# Shaping an antibody interface against FK506-binding protein 1A

The target is FK506-binding protein 1A from Neurospora crassa: TIPQLDGLQIEVQQEGQGTRETRRGDNVDVHYKGVLTSGKKFDASYDRGEPLNFTVGQGQVIKGWDEGLLGMKIGEKRKLTIAPHLAYGNRAVGGIIPANSTLIFETELVGIKGVQKGE

The starting binder is an antibody Fv: VH: QVQLVQSGAEVKKPGASVKVSCKAFGYSSLVSYMHWVRQAPGQGLEWVGWIGIIDGDTNYAQKFQGRVTMTRDTSISTAYMELSRLRSDDTAVYYCARLDYNFLMFIRKAYWGQGTMVTVSS VL: DIQMTQSPSSVSASVGDRVTIACRASQSISENVNWYQQRPGKAPQLLIYAASKLQSGVPSRFSGSGSGTDFTLTINSLQPEDFATYYCQQDYGLPFTFGGGTKLEIK

Backbone model:
């Protein structure tokens, strides 16, 4: 199930396995690459060799992620295009992400804690 | 839990170059940038520039453009700042400072080296 | 470059006092202000980031506020260990810039 939210565009790039979909409160591992609309990369979990672990839907990450990563099956890949109001708004991040930036993420759900691949 | 240890004090003549090292101890899974900040005796803090630890991308304050080079060697967790064509007003304590970011989770960590005194005198 | 104007340049106060230090940016910078404490002979230490967020391990008597161009650092109930110089710093745009500093002296 693909979430619908103003300022959030979701493109499924690879289907996941099984029938279990992410929901609020799930502890997940997610690989990602983040770029600005210019194409400039600002972050990639692959460069650090480990996925990002967090609990979905509880404000631990930017809002575009909390909403855009719902309904994913393990192994699914999504491209998220996230408007500023679902990211950092008018705040810059360390001279790396300018104020009022749209962020583009390629994401892959690696796992859900307590859920086996194929479920 | 990251610790930064800088190379020792330097005394240089005008026109020479100095290369200060900053070695990081400890692990971080966050995106890291090494900043260099200097402080002349009795003066405030002045940002020199930064280098991205993973990608090696640099940005230097205009005042230092053409005279500063920042590099890093990820195999030994060490960043370097080299300042050339030294003049007496480059006399300062040079600090490395590592800023670790999670661009998704709003977490920020900052670690400072102990400082390296660079004295430029004839 | 974004200029950060810090005031006052120094202040003398007694233990237990409330001290407020101001910082003004030359353009709107949202909440992109950090505050640092520098004790004599030591490297600066981050106190507050994103204008108001307290760094881990920093006592709750420190607080920050502001958005846009005007920012403050407040120390409630000043302690002897708070003798230091305080700097604001913007990270909205490159090059990053610091305020001129405020030297806090304990009477």
């Amino acid at each position: 199930t693909i979430p619908q939210l103003d300022g959030l565009q979701i493109e499924v790039q690879q289907e996941g396995q099984g029938t279990r979909e992410t929901r609020r409160g799930d502890n997940v591992d997610v690989h990602y690459k983040g770029v600005l609309t210019s194409g400039k990369k600002f972050d990639a979990s692959y460069d650090r060799g480990e996925p990002l672990n967090f609990t979905v839907g509880q404000g631990q990450v930017i809002k575009g992620w909390d909403e855009g990563l719902l309904g994913m099956k393990i192994g699914e890949k999504r491209k998220l295009t996230i408007a500023p109001h679902l990211a950092y708004g008018n705040r810059a991040v360390g001279g790396i992400i300018p104020a009022n930036s749209t962020l583009i993420f390629e994401t892959e759900l690696v796992g859900i804690k307590g859920v086996q691949k194929g479920e | 839990q990251v610790q930064l240890v800088q190379s020792g004090a330097e005394v240089k003549k005008p026109g020479a170059s100095v290369k200060v090292s900053c070695k990081a101890f400890g692990y971080s899974s966050l995106v890291s940038y090494m900043h260099w900040v200097r402080q002349a005796p009795g003066q405030g803090l002045e940002w020199v520039g930064w280098i991205g630890i993973i990608d090696g991308d640099t940005n230097y304050a205009q005042k230092f453009q053409g005279r500063v080079t920042m590099t890093r060697d990820t195999s030994i967790s060490t960043a370097y700042m080299e300042l050339s064509r030294l003049r007496s007003d480059d006399t300062a304590v040079y600090y490395c400072a590592r800023l670790d970011y999670n661009f998704l989770m709003f977490i920020r960590k900052a670690y400072w080296g102990q400082g390296t005194m660079v004295t430029v005198s004839s | 470059d974004i200029q950060m104007t810090q005031s006052p340049s120094s202040v003398s106060a007694s233990v237990g006092d409330r001290v407020t230090i101001a910082c003004r940016a030359s353009q709107s910078i949202s909440e992109n202000v950090n505050w640092y404490q520098q004790r004599p002979g030591k490297a600066p230490q981050l106190l507050i980031y994103a204008a108001s967020k307290l760094q881990s391990g920093v006592p709750s008597r420190f607080s920050g506020s502001g958005s846009g161009t005007d920012f403050t650092l407040t120390i409630n109930s000043l302690q002897p260990e708070d003798f230091a110089t305080y700097y604001c710093q913007q990270d909205y745009g490159l090059p990053f810039t610091f305020g001129g500093g405020t030297k806090l002296e304990i009477k």

Binder residues are marked HC (heavy chain) or LC (light chain), and numbering runs sequentially along each chain. All structures and outcomes here come from computation, not from experiment.

The site centers on a hydrophobic pocket lined by target Y32, L52, V61, I62, W65 and F105. In the starting design, HC L104 of CDR-H3 occupies this pocket, while HC F103 lies against target F42, D43, V93, I96 and I97. CDR-H1 and CDR-H2 meet a charged rim that includes target K40, D47, R48 and E50. The light chain faces the target loop running from N90 to A99.

## The charged rim and the heavy-chain loops

The first mutant, HC S29R/M105L, leaves predicted binding about unchanged. In CDR-H1, serine offers only a backbone hydrogen bond to target R48, whereas arginine rests against R48 and E50 and forms a salt bridge with E50. In CDR-H3, leucine keeps methionine's contact with target L52 but loses Q60. A gain and a loss may cancel, and the starting design remains the parent sequence.

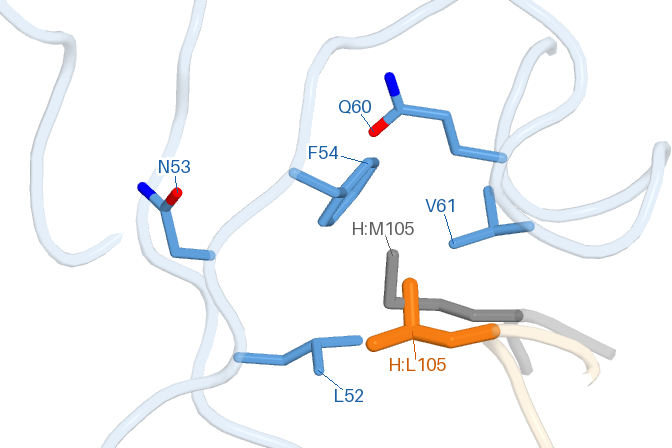
HC M105L beside target L52, F54, Q60 and V61, with the old side chain in gray, the new one in orange and target residues in blue. Dashes in these pictures mark polar contacts in a single prediction; some don't hold up in repeat predictions, and the text doesn't count them.

HC I54E also makes little difference to computed binding and is set aside. The CDR-H2 isoleucine lies against target D47; glutamate puts a negative charge beside that acid, and HC W50 loses contact with target G94, G95 and I96. These shifts look unfavorable, so the contacts do not explain the tolerance.

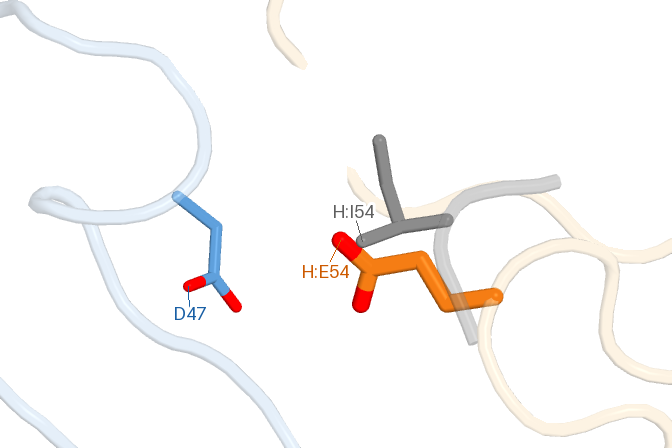
HC I54E next to target D47.

HC S29K is predicted to boost binding. Lysine keeps the backbone hydrogen bond to target R48 and reaches E50, adding side-chain contact and a salt bridge. A long, positive side chain plausibly suits this acidic spot in the present background. This mutant becomes the parent sequence.

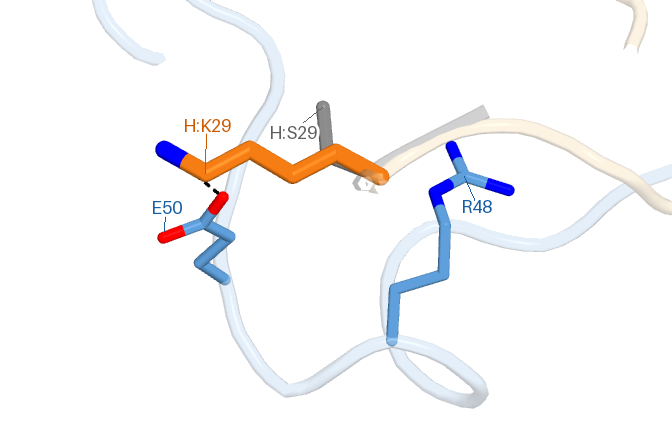
HC S29K with target R48 and E50.

With HC I107L/K109S, computed binding goes down. Neither CDR-H3 position holds a lasting contact with the target before or after, yet HC K29 loses its hydrogen bond to target R48 and its salt bridge with E50. The effect is probably indirect, through loop shape, and cannot be assigned to either change.

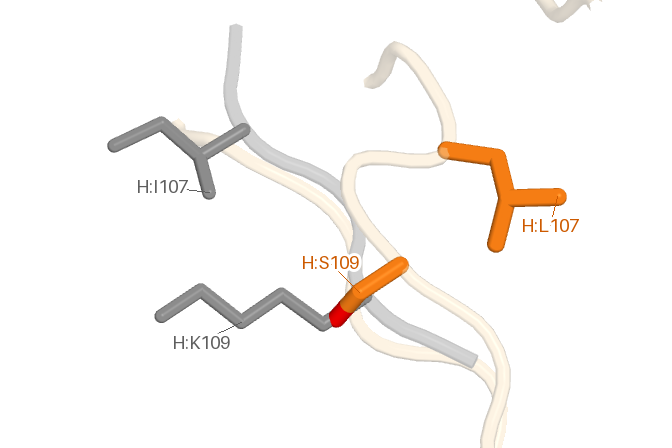
HC I107L/K109S, with the old binder overlaid on the new pose and no target residue near enough to draw.

HC G52A/I54E/L99V comes out ahead in the prediction. HC positions 52 in CDR-H2 and 99 in CDR-H3 stay clear of the target, while glutamate again sits near the like charge of target D47. Elsewhere, LC L94 gains contact with target G95. Since HC I54E alone is neutral in an earlier background, the other changes may help seat the loops, but neither is isolated. All three are carried forward.

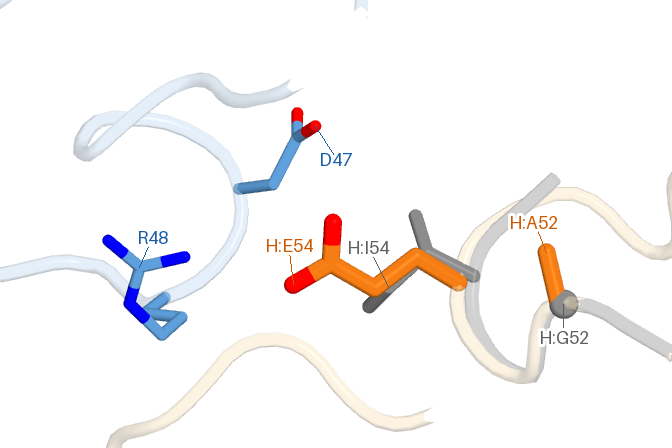
HC G52A/I54E near target D47 and R48.

## CDR-H3, the pocket and its surroundings

Predicted binding is essentially unchanged by HC N102D, which is not kept. Asparagine grazes target L52 and Y88, and aspartate grazes only Y88. Nearby, HC M105 and F106 trade some contacts for others. A side chain so lightly engaged may have little to gain or lose from a charge.

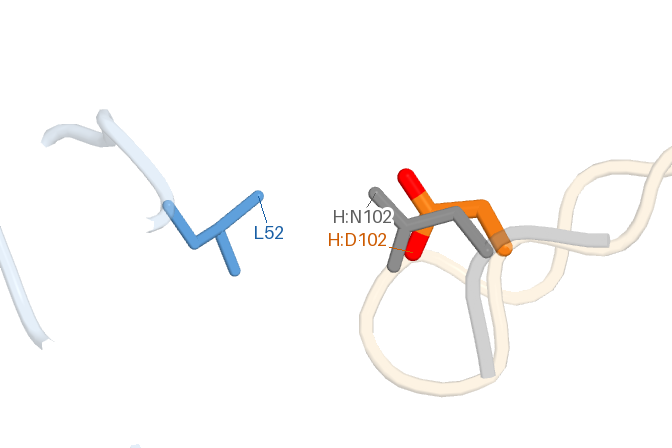
HC N102D beside target L52.

HC N102D/K109S is expected to be a much weaker binder. The aspartate has no stable target contact, and HC position 109 has none as lysine or serine. The pose shifts, however, breaking the salt bridge from HC D57 to target K40 and separating HC F103 from target F42. As HC N102D alone is tolerated, the loss points to HC K109S, by itself or in combination. The lysine may help organize CDR-H3.

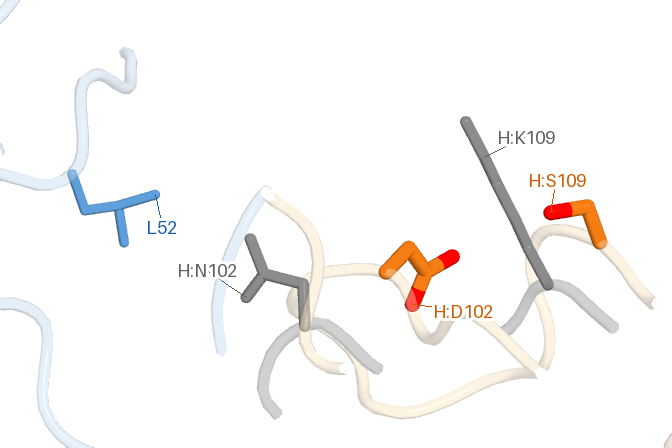
HC N102D/K109S with target L52.

HC K29R comes out level in the prediction. Arginine reproduces lysine's backbone hydrogen bond to target R48 and its salt bridge with E50, which suggests that either long, positive side chain serves here. The parent sequence keeps lysine.

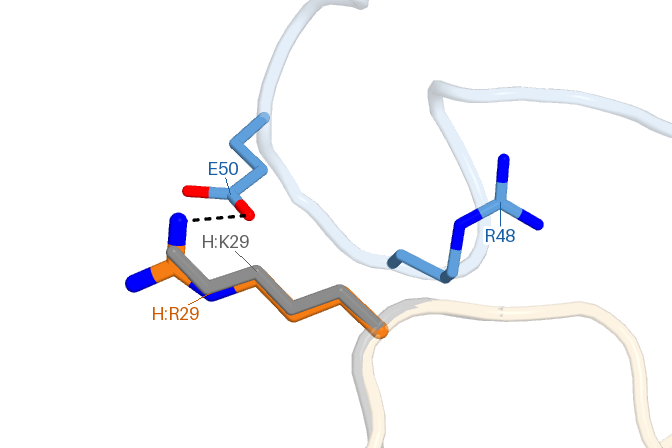
HC K29R facing target R48 and E50.

Combining HC E54H/L104M with LC Y92T is predicted to diminish binding. Histidine removes the like-charge pairing with target D47 but only brushes the surface. In the pocket, methionine keeps the backbone hydrogen bond to target I62 and gains V61, but loses leucine's packing with L52 and I62. In CDR-L3, threonine gives up tyrosine's contact with target A99. Poorer fit at either site could be responsible.

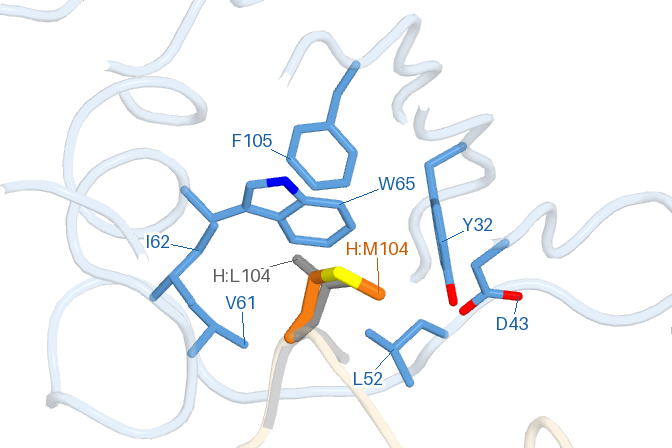
HC L104M among target Y32, L52, V61, I62, W65 and F105.

Computed binding goes up with HC N102D/R108M. Aspartate, like asparagine, merely skims target L52 and Y88, and neither residue at HC position 108 engages the target steadily. Elsewhere, HC M105 gains contact with target V61, and LC D91 forms a backbone hydrogen bond with target G94. Comparison with HC N102D alone points to HC R108M, perhaps because removing its charge lets the loops settle differently alongside the aspartate. Both changes enter the parent sequence.

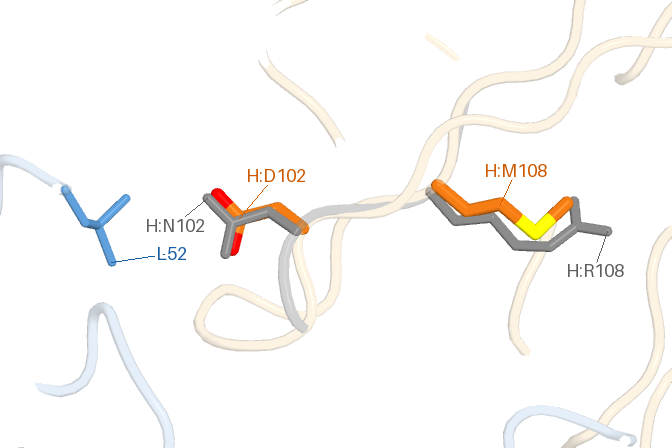
HC N102D/R108M with target L52.

## CDR-H1 and CDR-H2 along the rim

HC K29S/L30T/E54G falls far behind in the prediction. Serine loses lysine's links to target R48 and E50, and glycine loses glutamate's contact with D47. Threonine now meets target D47, where leucine only skirted R48. HC M105 also parts from target L52 and V61. Altering both loops together may loosen the heavy chain's seating as far as the pocket.

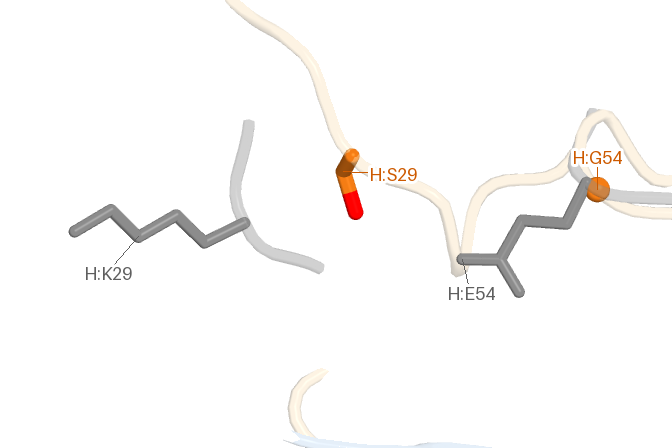
HC K29S/E54G, with the old binder superimposed on the new pose and no target residue close enough to show.

HC K29S alone leaves computed binding about where it was. The salt bridge with target E50 disappears, as does the one between LC E31 and target R91, but the backbone hydrogen bond to target R48 survives. Lysine's earlier advantage therefore seems to depend on the surrounding sequence. It stays in the parent sequence.

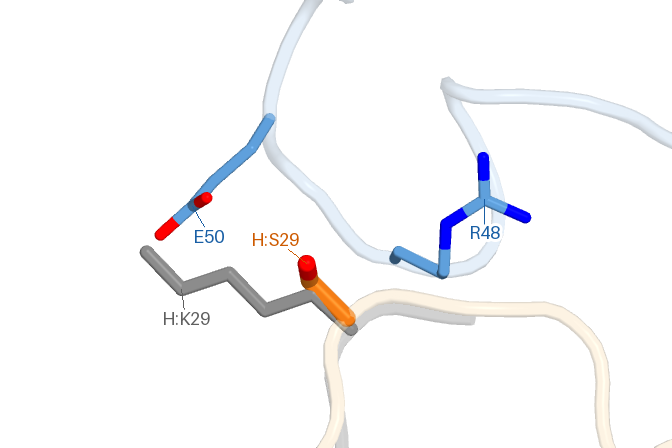
HC K29S beside target R48 and E50.

HC E54S likewise has little effect on predicted binding and is not adopted. Serine sheds both the contact with target D47 and the charge repulsion, which may offset each other. With isoleucine, glutamate and serine all tolerated, this position appears permissive.

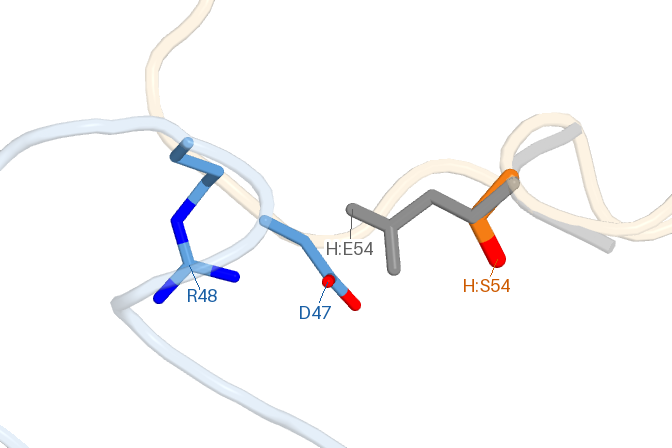
HC E54S near target D47 and R48.

## The light chain and the target's N90–A99 loop

Predicted binding is reduced for HC K29S with LC Y92R. Serine again forfeits the salt bridge with target E50. Tyrosine lies against target A92 and A99, whereas arginine hydrogen-bonds to N90, and neighboring LC D91 loses its backbone bond to target G94. Because HC K29S alone is neutral, LC Y92R is the likelier cause. Polar bonds seem a poor exchange for an aromatic ring over these alanines.

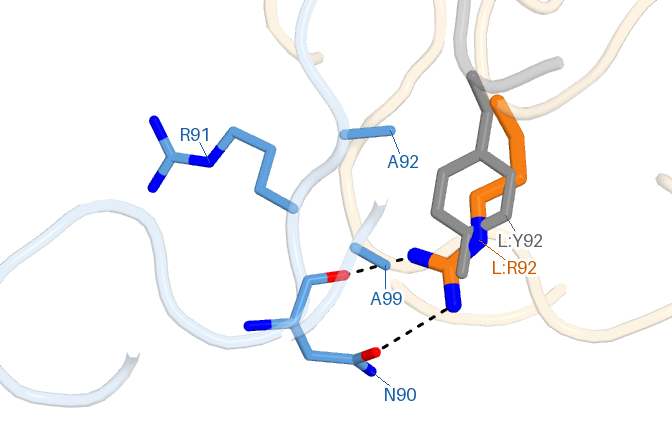
LC Y92R with target N90, R91, A92 and A99.

The mutant carrying HC K29L and LC F96L comes out behind in the prediction. HC L29 retains the backbone bond to target R48 but cannot form a salt bridge with E50. LC L96 scarcely reaches target G94, on which phenylalanine rests. A flat ring may suit the exposed glycine backbone better, although the two changes are not separated.

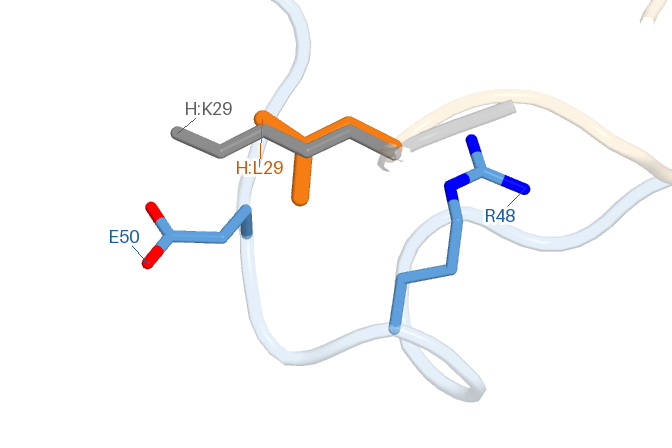
HC K29L next to target R48 and E50.

LC N32L sends computed binding sharply down. The CDR-L1 asparagine sits against target A92 and hydrogen-bonds to its backbone. Leucine is similar in size, but its side chain cannot make that bond, a likely reason for the loss. The mutant cannot be placed reliably on the target, so its contacts are unknown.

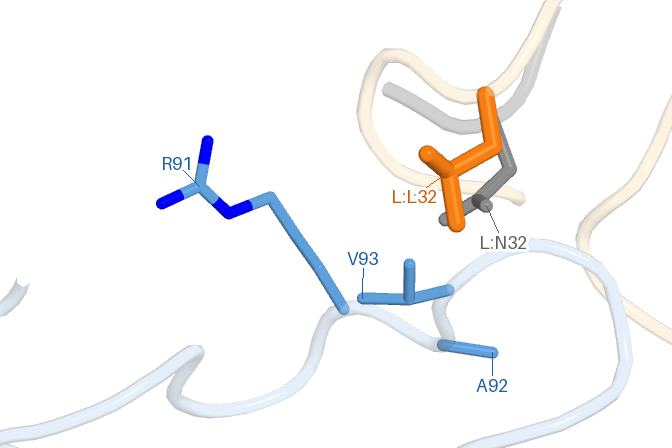
LC N32L beside target R91, A92 and V93.

LC E31Q/N32M is also expected to be a far weaker binder. Glutamine lacks the charge for the salt bridge with target R91, and methionine lacks the amide that bonds to target A92. Again the modelled arrangement is too uncertain to read. The result fits a need for asparagine at LC position 32, though LC E31Q may contribute.

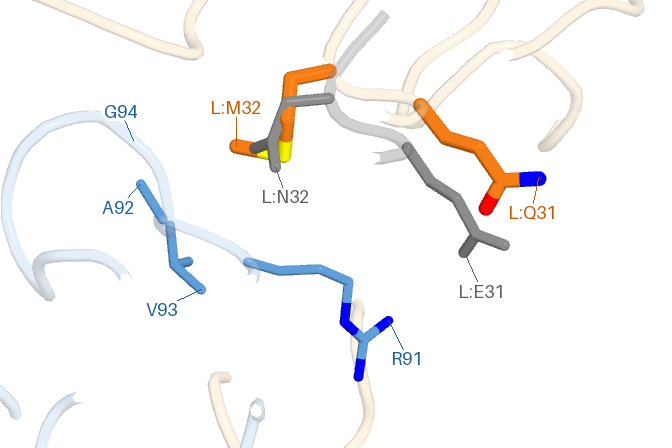
LC E31Q/N32M with target R91, A92, V93 and G94.

LC D91H/Y92L is predicted to diminish binding greatly. Histidine keeps aspartate's backbone bond to target G94 and adds a hydrogen bond to the A92 backbone, but leucine makes only glancing contact with the alanines that tyrosine covers. Across the interface, HC K29 and D57 lose their salt bridges with target E50 and K40. The pair may disturb the seating of the whole Fv, and the parent sequence stands.

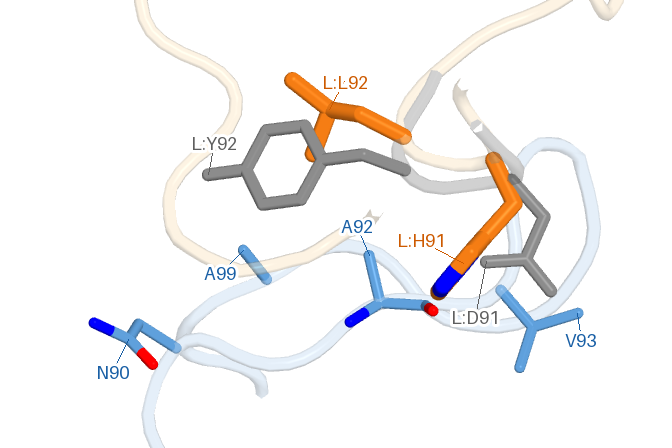
LC D91H/Y92L among target N90, A92, V93 and A99.

## The whole interface

The best design carries HC S29K/G52A/I54E/L99V/N102D/R108M with the original light chain. Its predicted binding is greatly improved over the start, and its interface is modelled with confidence.

Its sequence is: VH: QVQLVQSGAEVKKPGASVKVSCKAFGYSKLVSYMHWVRQAPGQGLEWVGWIAIEDGDTNYAQKFQGRVTMTRDTSISTAYMELSRLRSDDTAVYYCARVDYDFLMFIMKAYWGQGTMVTVSS VL: DIQMTQSPSSVSASVGDRVTIACRASQSISENVNWYQQRPGKAPQLLIYAASKLQSGVPSRFSGSGSGTDFTLTINSLQPEDFATYYCQQDYGLPFTFGGGTKLEIK

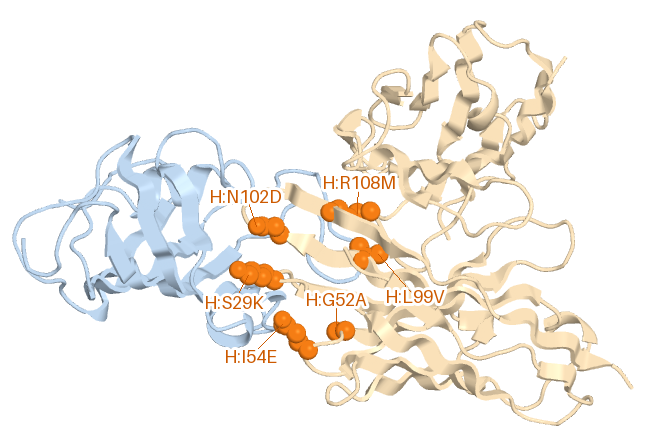
The final complex, with the target in pale blue, the binder in pale orange and side chains that differ from the start as orange spheres.

The predictions favor a hydrophobic CDR-H3 tip, with HC L104 in the pocket and HC F103, M105 and F106 around it. Backbone hydrogen bonds to target I62 and Y88 accompany this packing. Few alternatives are sampled here, so the case rests mainly on the modelled contacts.

Along the target's N90–A99 loop, they favor an amide at LC N32 that can bond to the A92 backbone, and probably aromatic rings at LC Y92 and F96 over the target's alanines and glycine. At the rim, HC D57 complements target K40. Lysine or arginine at HC position 29 pairs with target E50, with a benefit that depends on context, while HC position 54 accepts varied side chains.

Residues without direct contacts matter too: the predictions favor keeping HC K109 and pairing HC M108 with D102. They disfavor hydrophobic replacements for LC N32, combinations that remove the light-chain rings, and trimming HC positions 29, 30 and 54 together.